Reading the interface of a minibinder for a bacterial plasmid stabilization protein

The starting design is a 75-residue helical minibinder that lays its second and third helices against its target, a bacterial plasmid stabilization protein. All structures and binding outcomes here come from computer prediction, with nothing measured experimentally.

Target sequence: MGVVRKREAARRDLVAHFVYLAEEAGLDTADGFLKSAESTFTDLSLQPYSGTLVVSSLPELQGIRRWRVRDFENWLIFYLPTQNGVSIIRVLHATQDWWSLLSVTD

Starting design: MTIRERIRSMIAEVRGARGNRQRELALELFDYAHANKSEIEGTELFREFARVYVGVMFKDDEQVEREDAAIAAGQ

The two are predicted to dock like this:
Amino acid sequence: MGVVRKREAARRDLVAHFVYLAEEAGLDTADGFLKSAESTFTDLSLQPYSGTLVVSSLPELQGIRRWRVRDFENWLIFYLPTQNGVSIIRVLHATQDWWSLLSVTD
Amino acid sequence: MTIRERIRSMIAEVRGARGNRQRELALELFDYAHANKSEIEGTELFREFARVYVGVMFKDDEQVEREDAAIAAGQ
């Protein structure tokens, strides 16, 4: 069983996406997003190297990987494998300038 | 008590709880807010509800376990 840790920026991302989806698509959809994100984090914690490696020039982001939220494929999870699972760094929509955002460490 | 007053009271209960009890209360809050969405959508109360709900549901499992252990120890 893997350990999932969420950095503060990722928690803020999840709140923002929940509010957006709840207002634009309804509370059932927003809650579905949270459930899918949680399930995906768990899956990644069990197989931390499944995501696509993202090459960053920042030492603190060395090894960061990208994976999509199950059933919400326009949302991307950015995470680092850890000894016991994963550290969730950000959860971002695919249309955001995520490569620019990831040059800034939490 | 109005729907909004009830939601504010449930938010306060969630904030005042810890561990698995807090999660149970957050799920009750969600069910009530969902049933009454038309009363609060587009308001700051809706956003406060969302922040509290998401914050509780995404607590790390280790933190929840520590909180339950503290409750069992009378802390």

The binder's third helix covers a hydrophobic patch formed by target Leu14, Val15, Phe18 and Leu34, while its second helix meets target Leu27, Asp28 and Asp31. Further along, binder Asp60 and Glu62 reach target Lys6 and Arg5 on a strand. Each step mutates the working design, the best binder so far, and is compared with it.

Step 1. Problem: Binder Glu62 forms a salt bridge with target Arg5. What does removing its charge with p.Glu62Gln do? Solution: Predicted binding is about the same, so the working design stands. Gln62 only grazes target Val3, which suggests that the bridge contributes little.

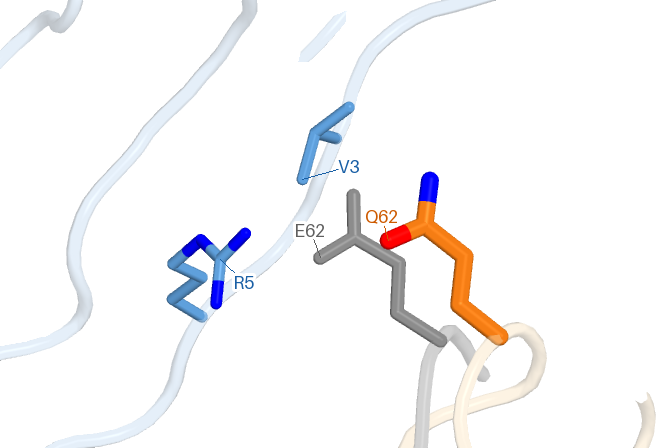
The p.Glu62Gln site beside target Val3 and Arg5, with the old side chain gray, the new one orange and target residues blue. These views use one predicted model apiece and draw its polar contacts as dashes; a bond that most other predictions lack is treated as absent in the text.

Step 2. Problem: Binder Lys37 hydrogen-bonds to the backbone of target Ala22 and rests against target Leu27. How does p.Lys37Leu fare? Solution: It gives a comparable predicted binder and is not kept. Leucine cannot make that bond and just brushes Leu27, so both contacts seem dispensable.

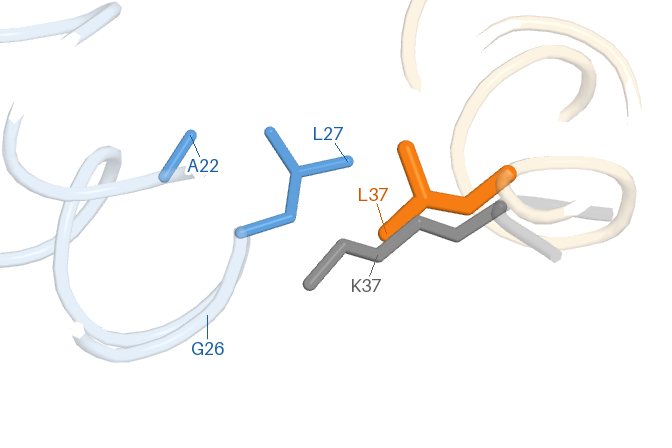
Mutation p.Lys37Leu near target Ala22, Gly26 and Leu27.

Step 3. Problem: Binder Tyr53 lies against target Phe18, Asp31 and Leu34, hydrogen-bonding to Asp31. What follows from p.Tyr53Glu? Solution: The variant is a far poorer predicted binder. Glu53 holds no steady contact, and binder Asp60 loses its salt bridge. Glutamate probably suffers both from lacking a ring and from placing negative charge near target Asp31.

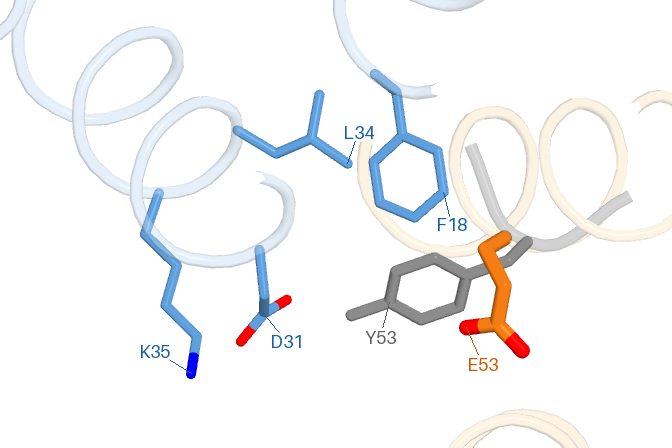
Target Phe18, Asp31, Leu34 and Lys35 around p.Tyr53Glu.

Step 4. Problem: Binder His34 touches target Leu27 and hydrogen-bonds to target Asp28. What does the larger ring of p.His34Trp bring? Solution: A poorer predicted binder results. Tryptophan touches both residues but drops the hydrogen bond, and the extra surface apparently does not compensate.

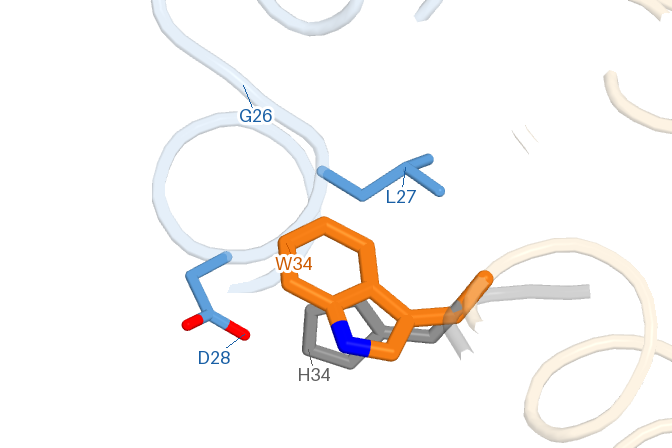
Mutation p.His34Trp with target Gly26, Leu27 and Asp28.

Step 5. Problem: Binder Val54 nestles among target Leu14, Val15, Phe18 and Leu34. How does this patch receive p.Val54Phe? Solution: Predicted binding hardly moves, and valine stays. Phenylalanine reaches the same residues while binder Tyr53 loses target Leu34, so the ring seems to fit without net benefit.

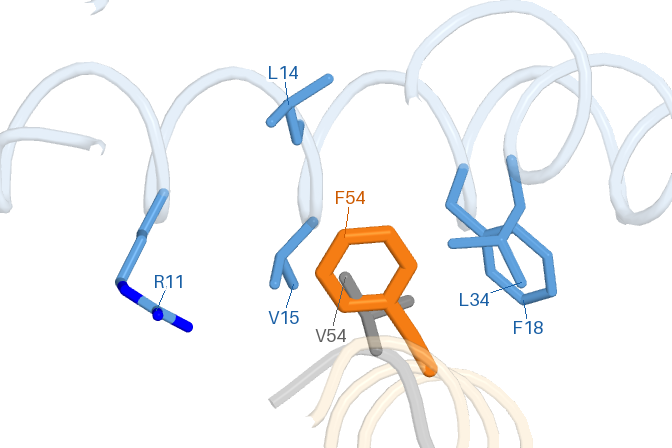
Mutation p.Val54Phe among target Leu14, Val15, Phe18 and Leu34.

Step 6. Problem: Asp60, in a binder loop, leans on target Arg5 and forms a salt bridge with target Lys6. What happens with p.Asp60Tyr? Solution: This is a poorer predicted binder. Tyrosine finds no lasting partner, suggesting that a small acid better suits this positively charged strand.

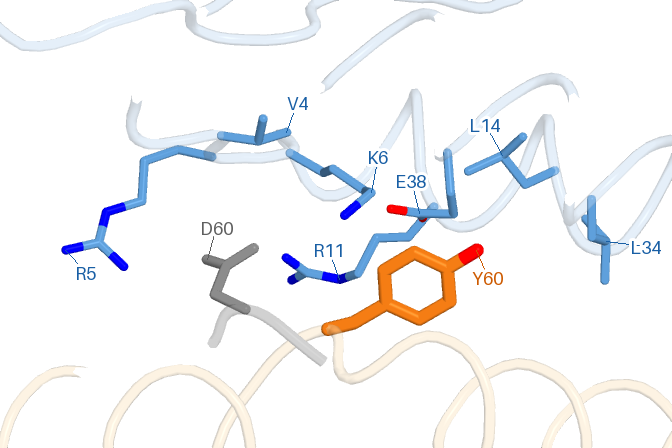
Mutation p.Asp60Tyr with target residues including Arg5 and Lys6.

Step 7. Problem: Binder Glu62 still pairs with target Arg5. Does the shorter, neutral side chain of p.Glu62Thr matter? Solution: The variant is an equivalent predicted binder and is set aside. Thr62 makes no stable target contact, again implying that this bridge is optional.

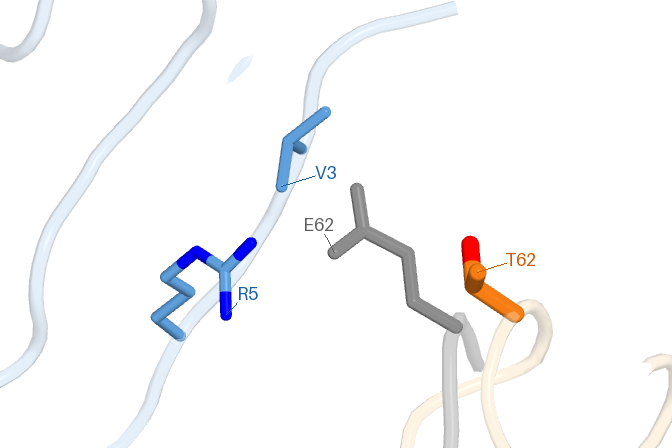
Target Val3 and Arg5 beside p.Glu62Thr.

Step 8. Problem: With p.His34Ile, a branched hydrocarbon replaces the histidine that meets target Leu27 and Asp28. What is the effect? Solution: The design becomes a much poorer predicted binder. Ile34 keeps only Leu27. As with tryptophan, the bond to Asp28 disappears, so histidine's compact polar ring probably matters here.

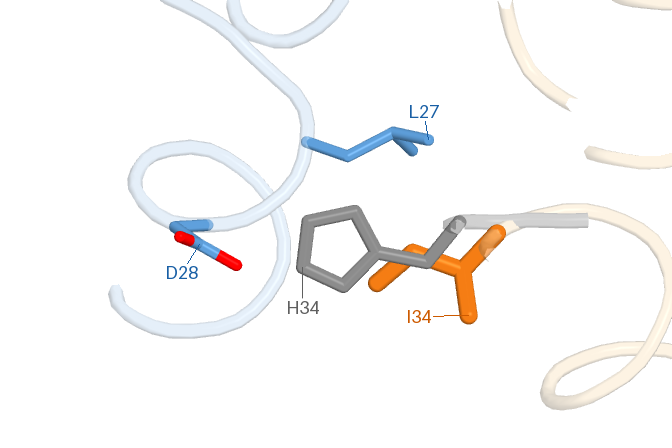
Mutation p.His34Ile next to target Leu27 and Asp28.

Step 9. Problem: Mutation p.Val54Met puts a flexible chain where valine touches target Leu14, Val15, Phe18 and Leu34. How does it compare? Solution: It is a far poorer predicted binder. Methionine keeps those partners, though binder Phe58 loses target Phe41. With phenylalanine tolerated at position 54, neither size nor the direct contacts explain the drop.

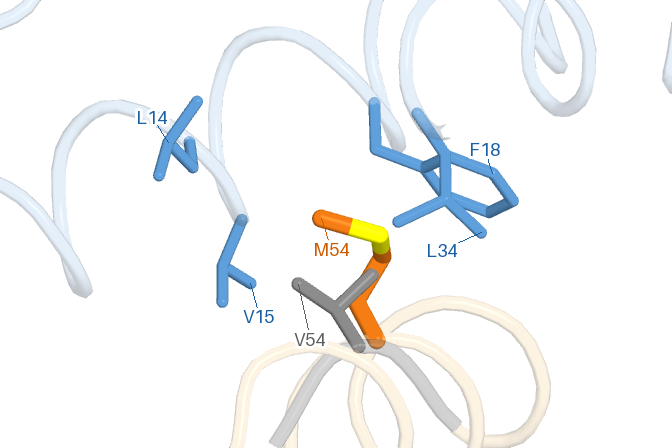
Target Leu14, Val15, Phe18 and Leu34 around p.Val54Met.

Step 10. Problem: What if p.Val54Arg places a charge where valine meets that same hydrophobic patch? Solution: The result is a much poorer predicted binder. The variant cannot be placed reliably on the target, so its contacts are unknown. The cost of burying a charge is a plausible cause.

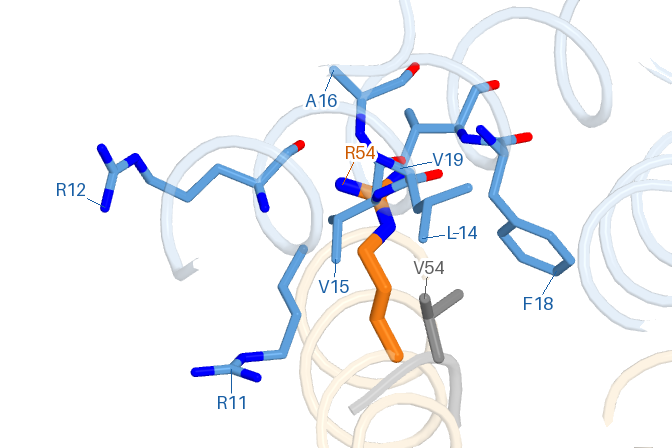
Mutation p.Val54Arg, laid onto the working design's pose, near target Leu14, Val15 and Phe18.

Step 11. Problem: Phe30, on the binder's second helix, sits against target Leu27 and Asp31. What comes of p.Phe30Lys? Solution: It is a better predicted binder and becomes the working design. Lys30 has no steady contact, but binder Phe58 gains target Arg11, and binder Asp60 hydrogen-bonds to the backbone of target Lys6. Binder Phe49 leaves target Leu27, and binder Tyr53 loses its bond to target Asp31. Lysine may suit the acidic surroundings, though these contacts do not establish that.

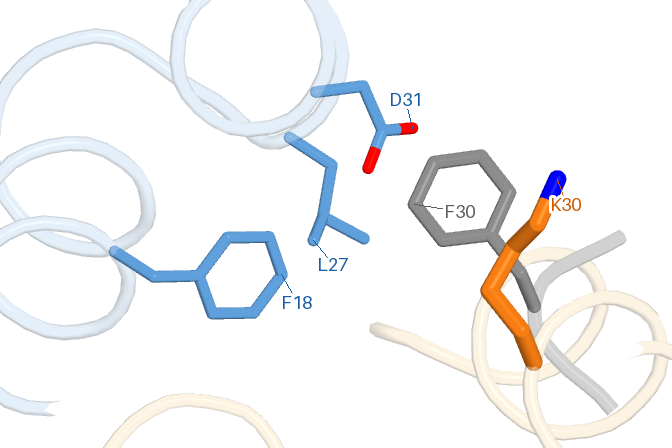
Mutation p.Phe30Lys with target Phe18, Leu27 and Asp31.

Step 12. Problem: With Lys30 in place, binder Phe49 rests on target Phe18. How does p.Phe49Met do? Solution: Methionine makes a poorer predicted binder. It has no consistent target contact, and binder Phe58 loses target Arg11. A ring may fill this space better than a flexible chain.

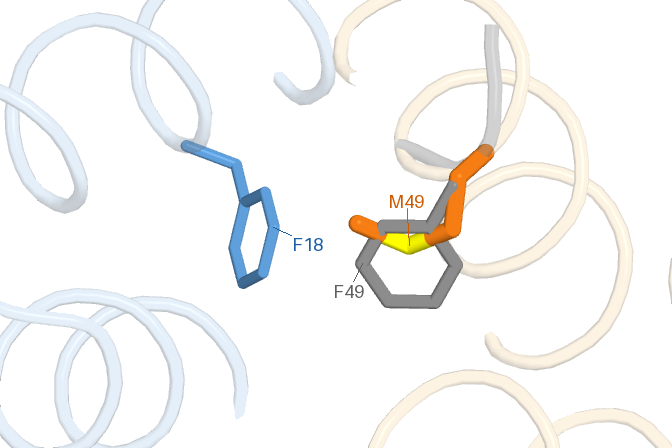
Mutation p.Phe49Met beside target Phe18.

Step 13. Problem: Binder Val54 still touches target Leu14, Val15, Phe18 and Leu34. What does one more carbon, through p.Val54Leu, change? Solution: The variant is a far poorer predicted binder. Leu54 misses target Leu14, binder Phe58 loses target Leu34, and binder Arg47 loses its salt bridge to target Glu23. Leucine's shape may shift how the helix sits.

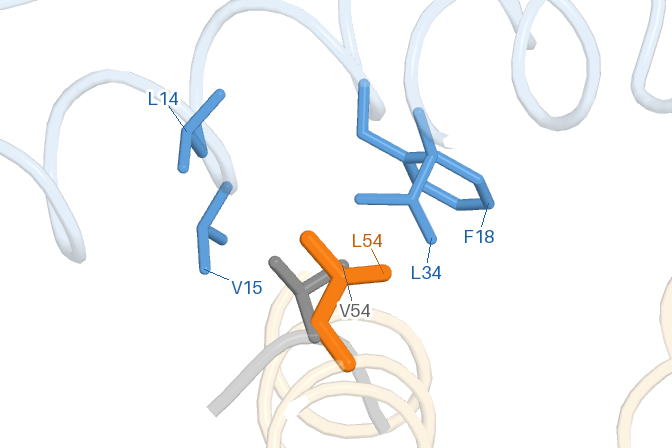
Mutation p.Val54Leu among target Leu14, Val15, Phe18 and Leu34.

Step 14. Problem: Mutation p.Phe49Tyr adds a hydroxyl to the binder ring that meets target Phe18. What follows? Solution: Predicted binding stays level, and phenylalanine is retained. Tyr49 only skims Phe18, hinting that aromatic shape matters more than this particular contact.

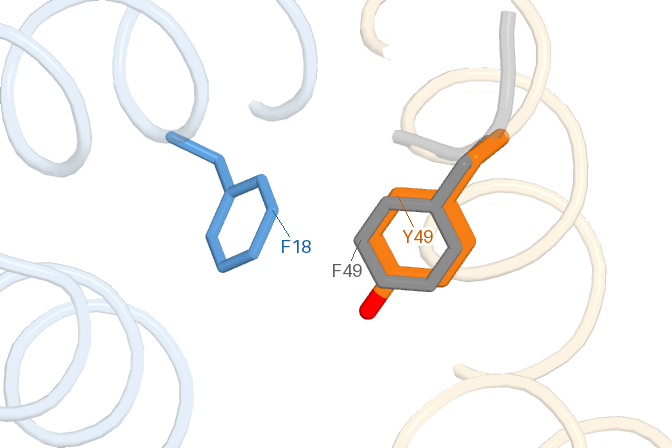
Target Phe18 next to p.Phe49Tyr.

Step 15. Problem: What happens when p.Phe49Ile swaps that ring on target Phe18 for a branched chain? Solution: A much poorer predicted binder emerges. Ile49 has no steady hold on the target, and binder Val54 and Phe58 lose target Leu34 and Arg11, respectively. The ring probably supports the neighbouring packing.

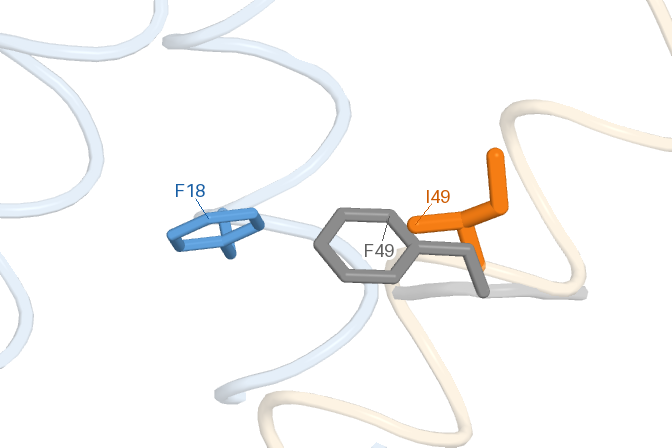
Mutation p.Phe49Ile near target Phe18.

Step 16. Problem: Mutation p.Val54Ala leaves just a methyl group where valine contacts target Leu14, Val15, Phe18 and Leu34. How does the design respond? Solution: It is a better predicted binder, and the mutation is kept. Ala54 touches only target Val15 and Phe18, while binder Phe46 and Arg47 gain packing against target Glu23. Binder Phe49 moves from target Phe18 to Leu27, and binder Phe58 gives up target Lys6 and Arg11. Alanine favors helices and may let this one settle more comfortably.

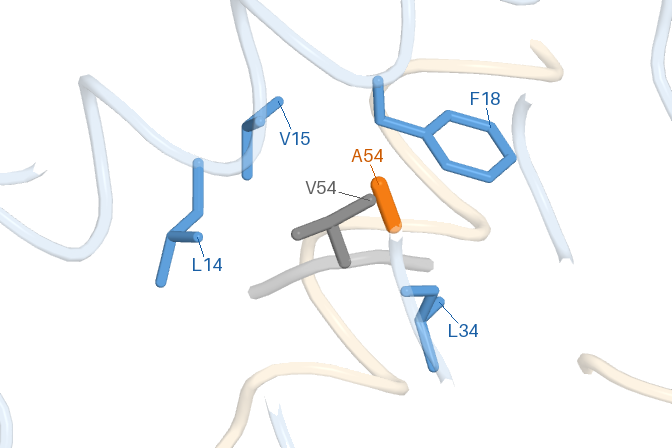
Target Leu14, Val15, Phe18 and Leu34 around p.Val54Ala.

The best design carries p.Phe30Lys and p.Val54Ala. It is a far better predicted binder than the start, with a confidently modelled interface.

Final design: MTIRERIRSMIAEVRGARGNRQRELALELKDYAHANKSEIEGTELFREFARVYAGVMFKDDEQVEREDAAIAAGQ

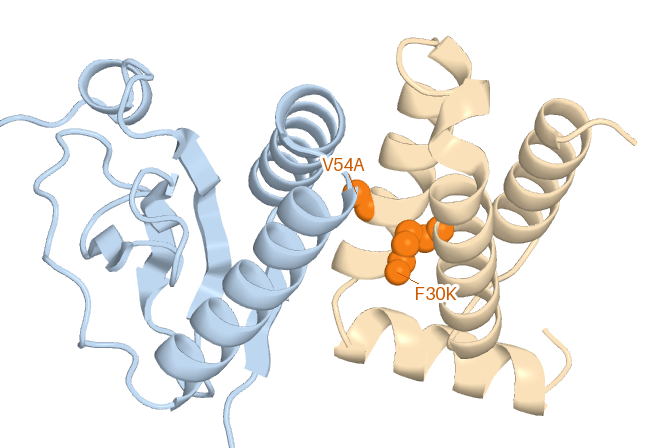
The final complex, with the target pale blue, the binder pale orange and the changed side chains, binder Lys30 and Ala54, as orange spheres.

For this target, the predictions favor a helix that covers the hydrophobic face with large side chains at binder Phe46, Phe49, Tyr53, Met57 and Phe58, and small ones at Ala50 and Ala54 over target Phe18. Position 49 does best with an aromatic ring. Position 54 prefers alanine and tolerates valine or phenylalanine, so size alone is an unreliable guide.

Around that core, they favor histidine at binder position 34, aspartate at 60 facing target Lys6, and lysine at 30. In the final model, target Asp31 forms a salt bridge with binder Lys30 and a hydrogen bond with binder Tyr53, while target Glu23 pairs with binder Arg47. Binder positions 37 and 62 appear permissive. The predictions disfavor methionine, leucine or arginine at 54, methionine or isoleucine at 49, tryptophan or isoleucine at 34, glutamate at 53 and tyrosine at 60.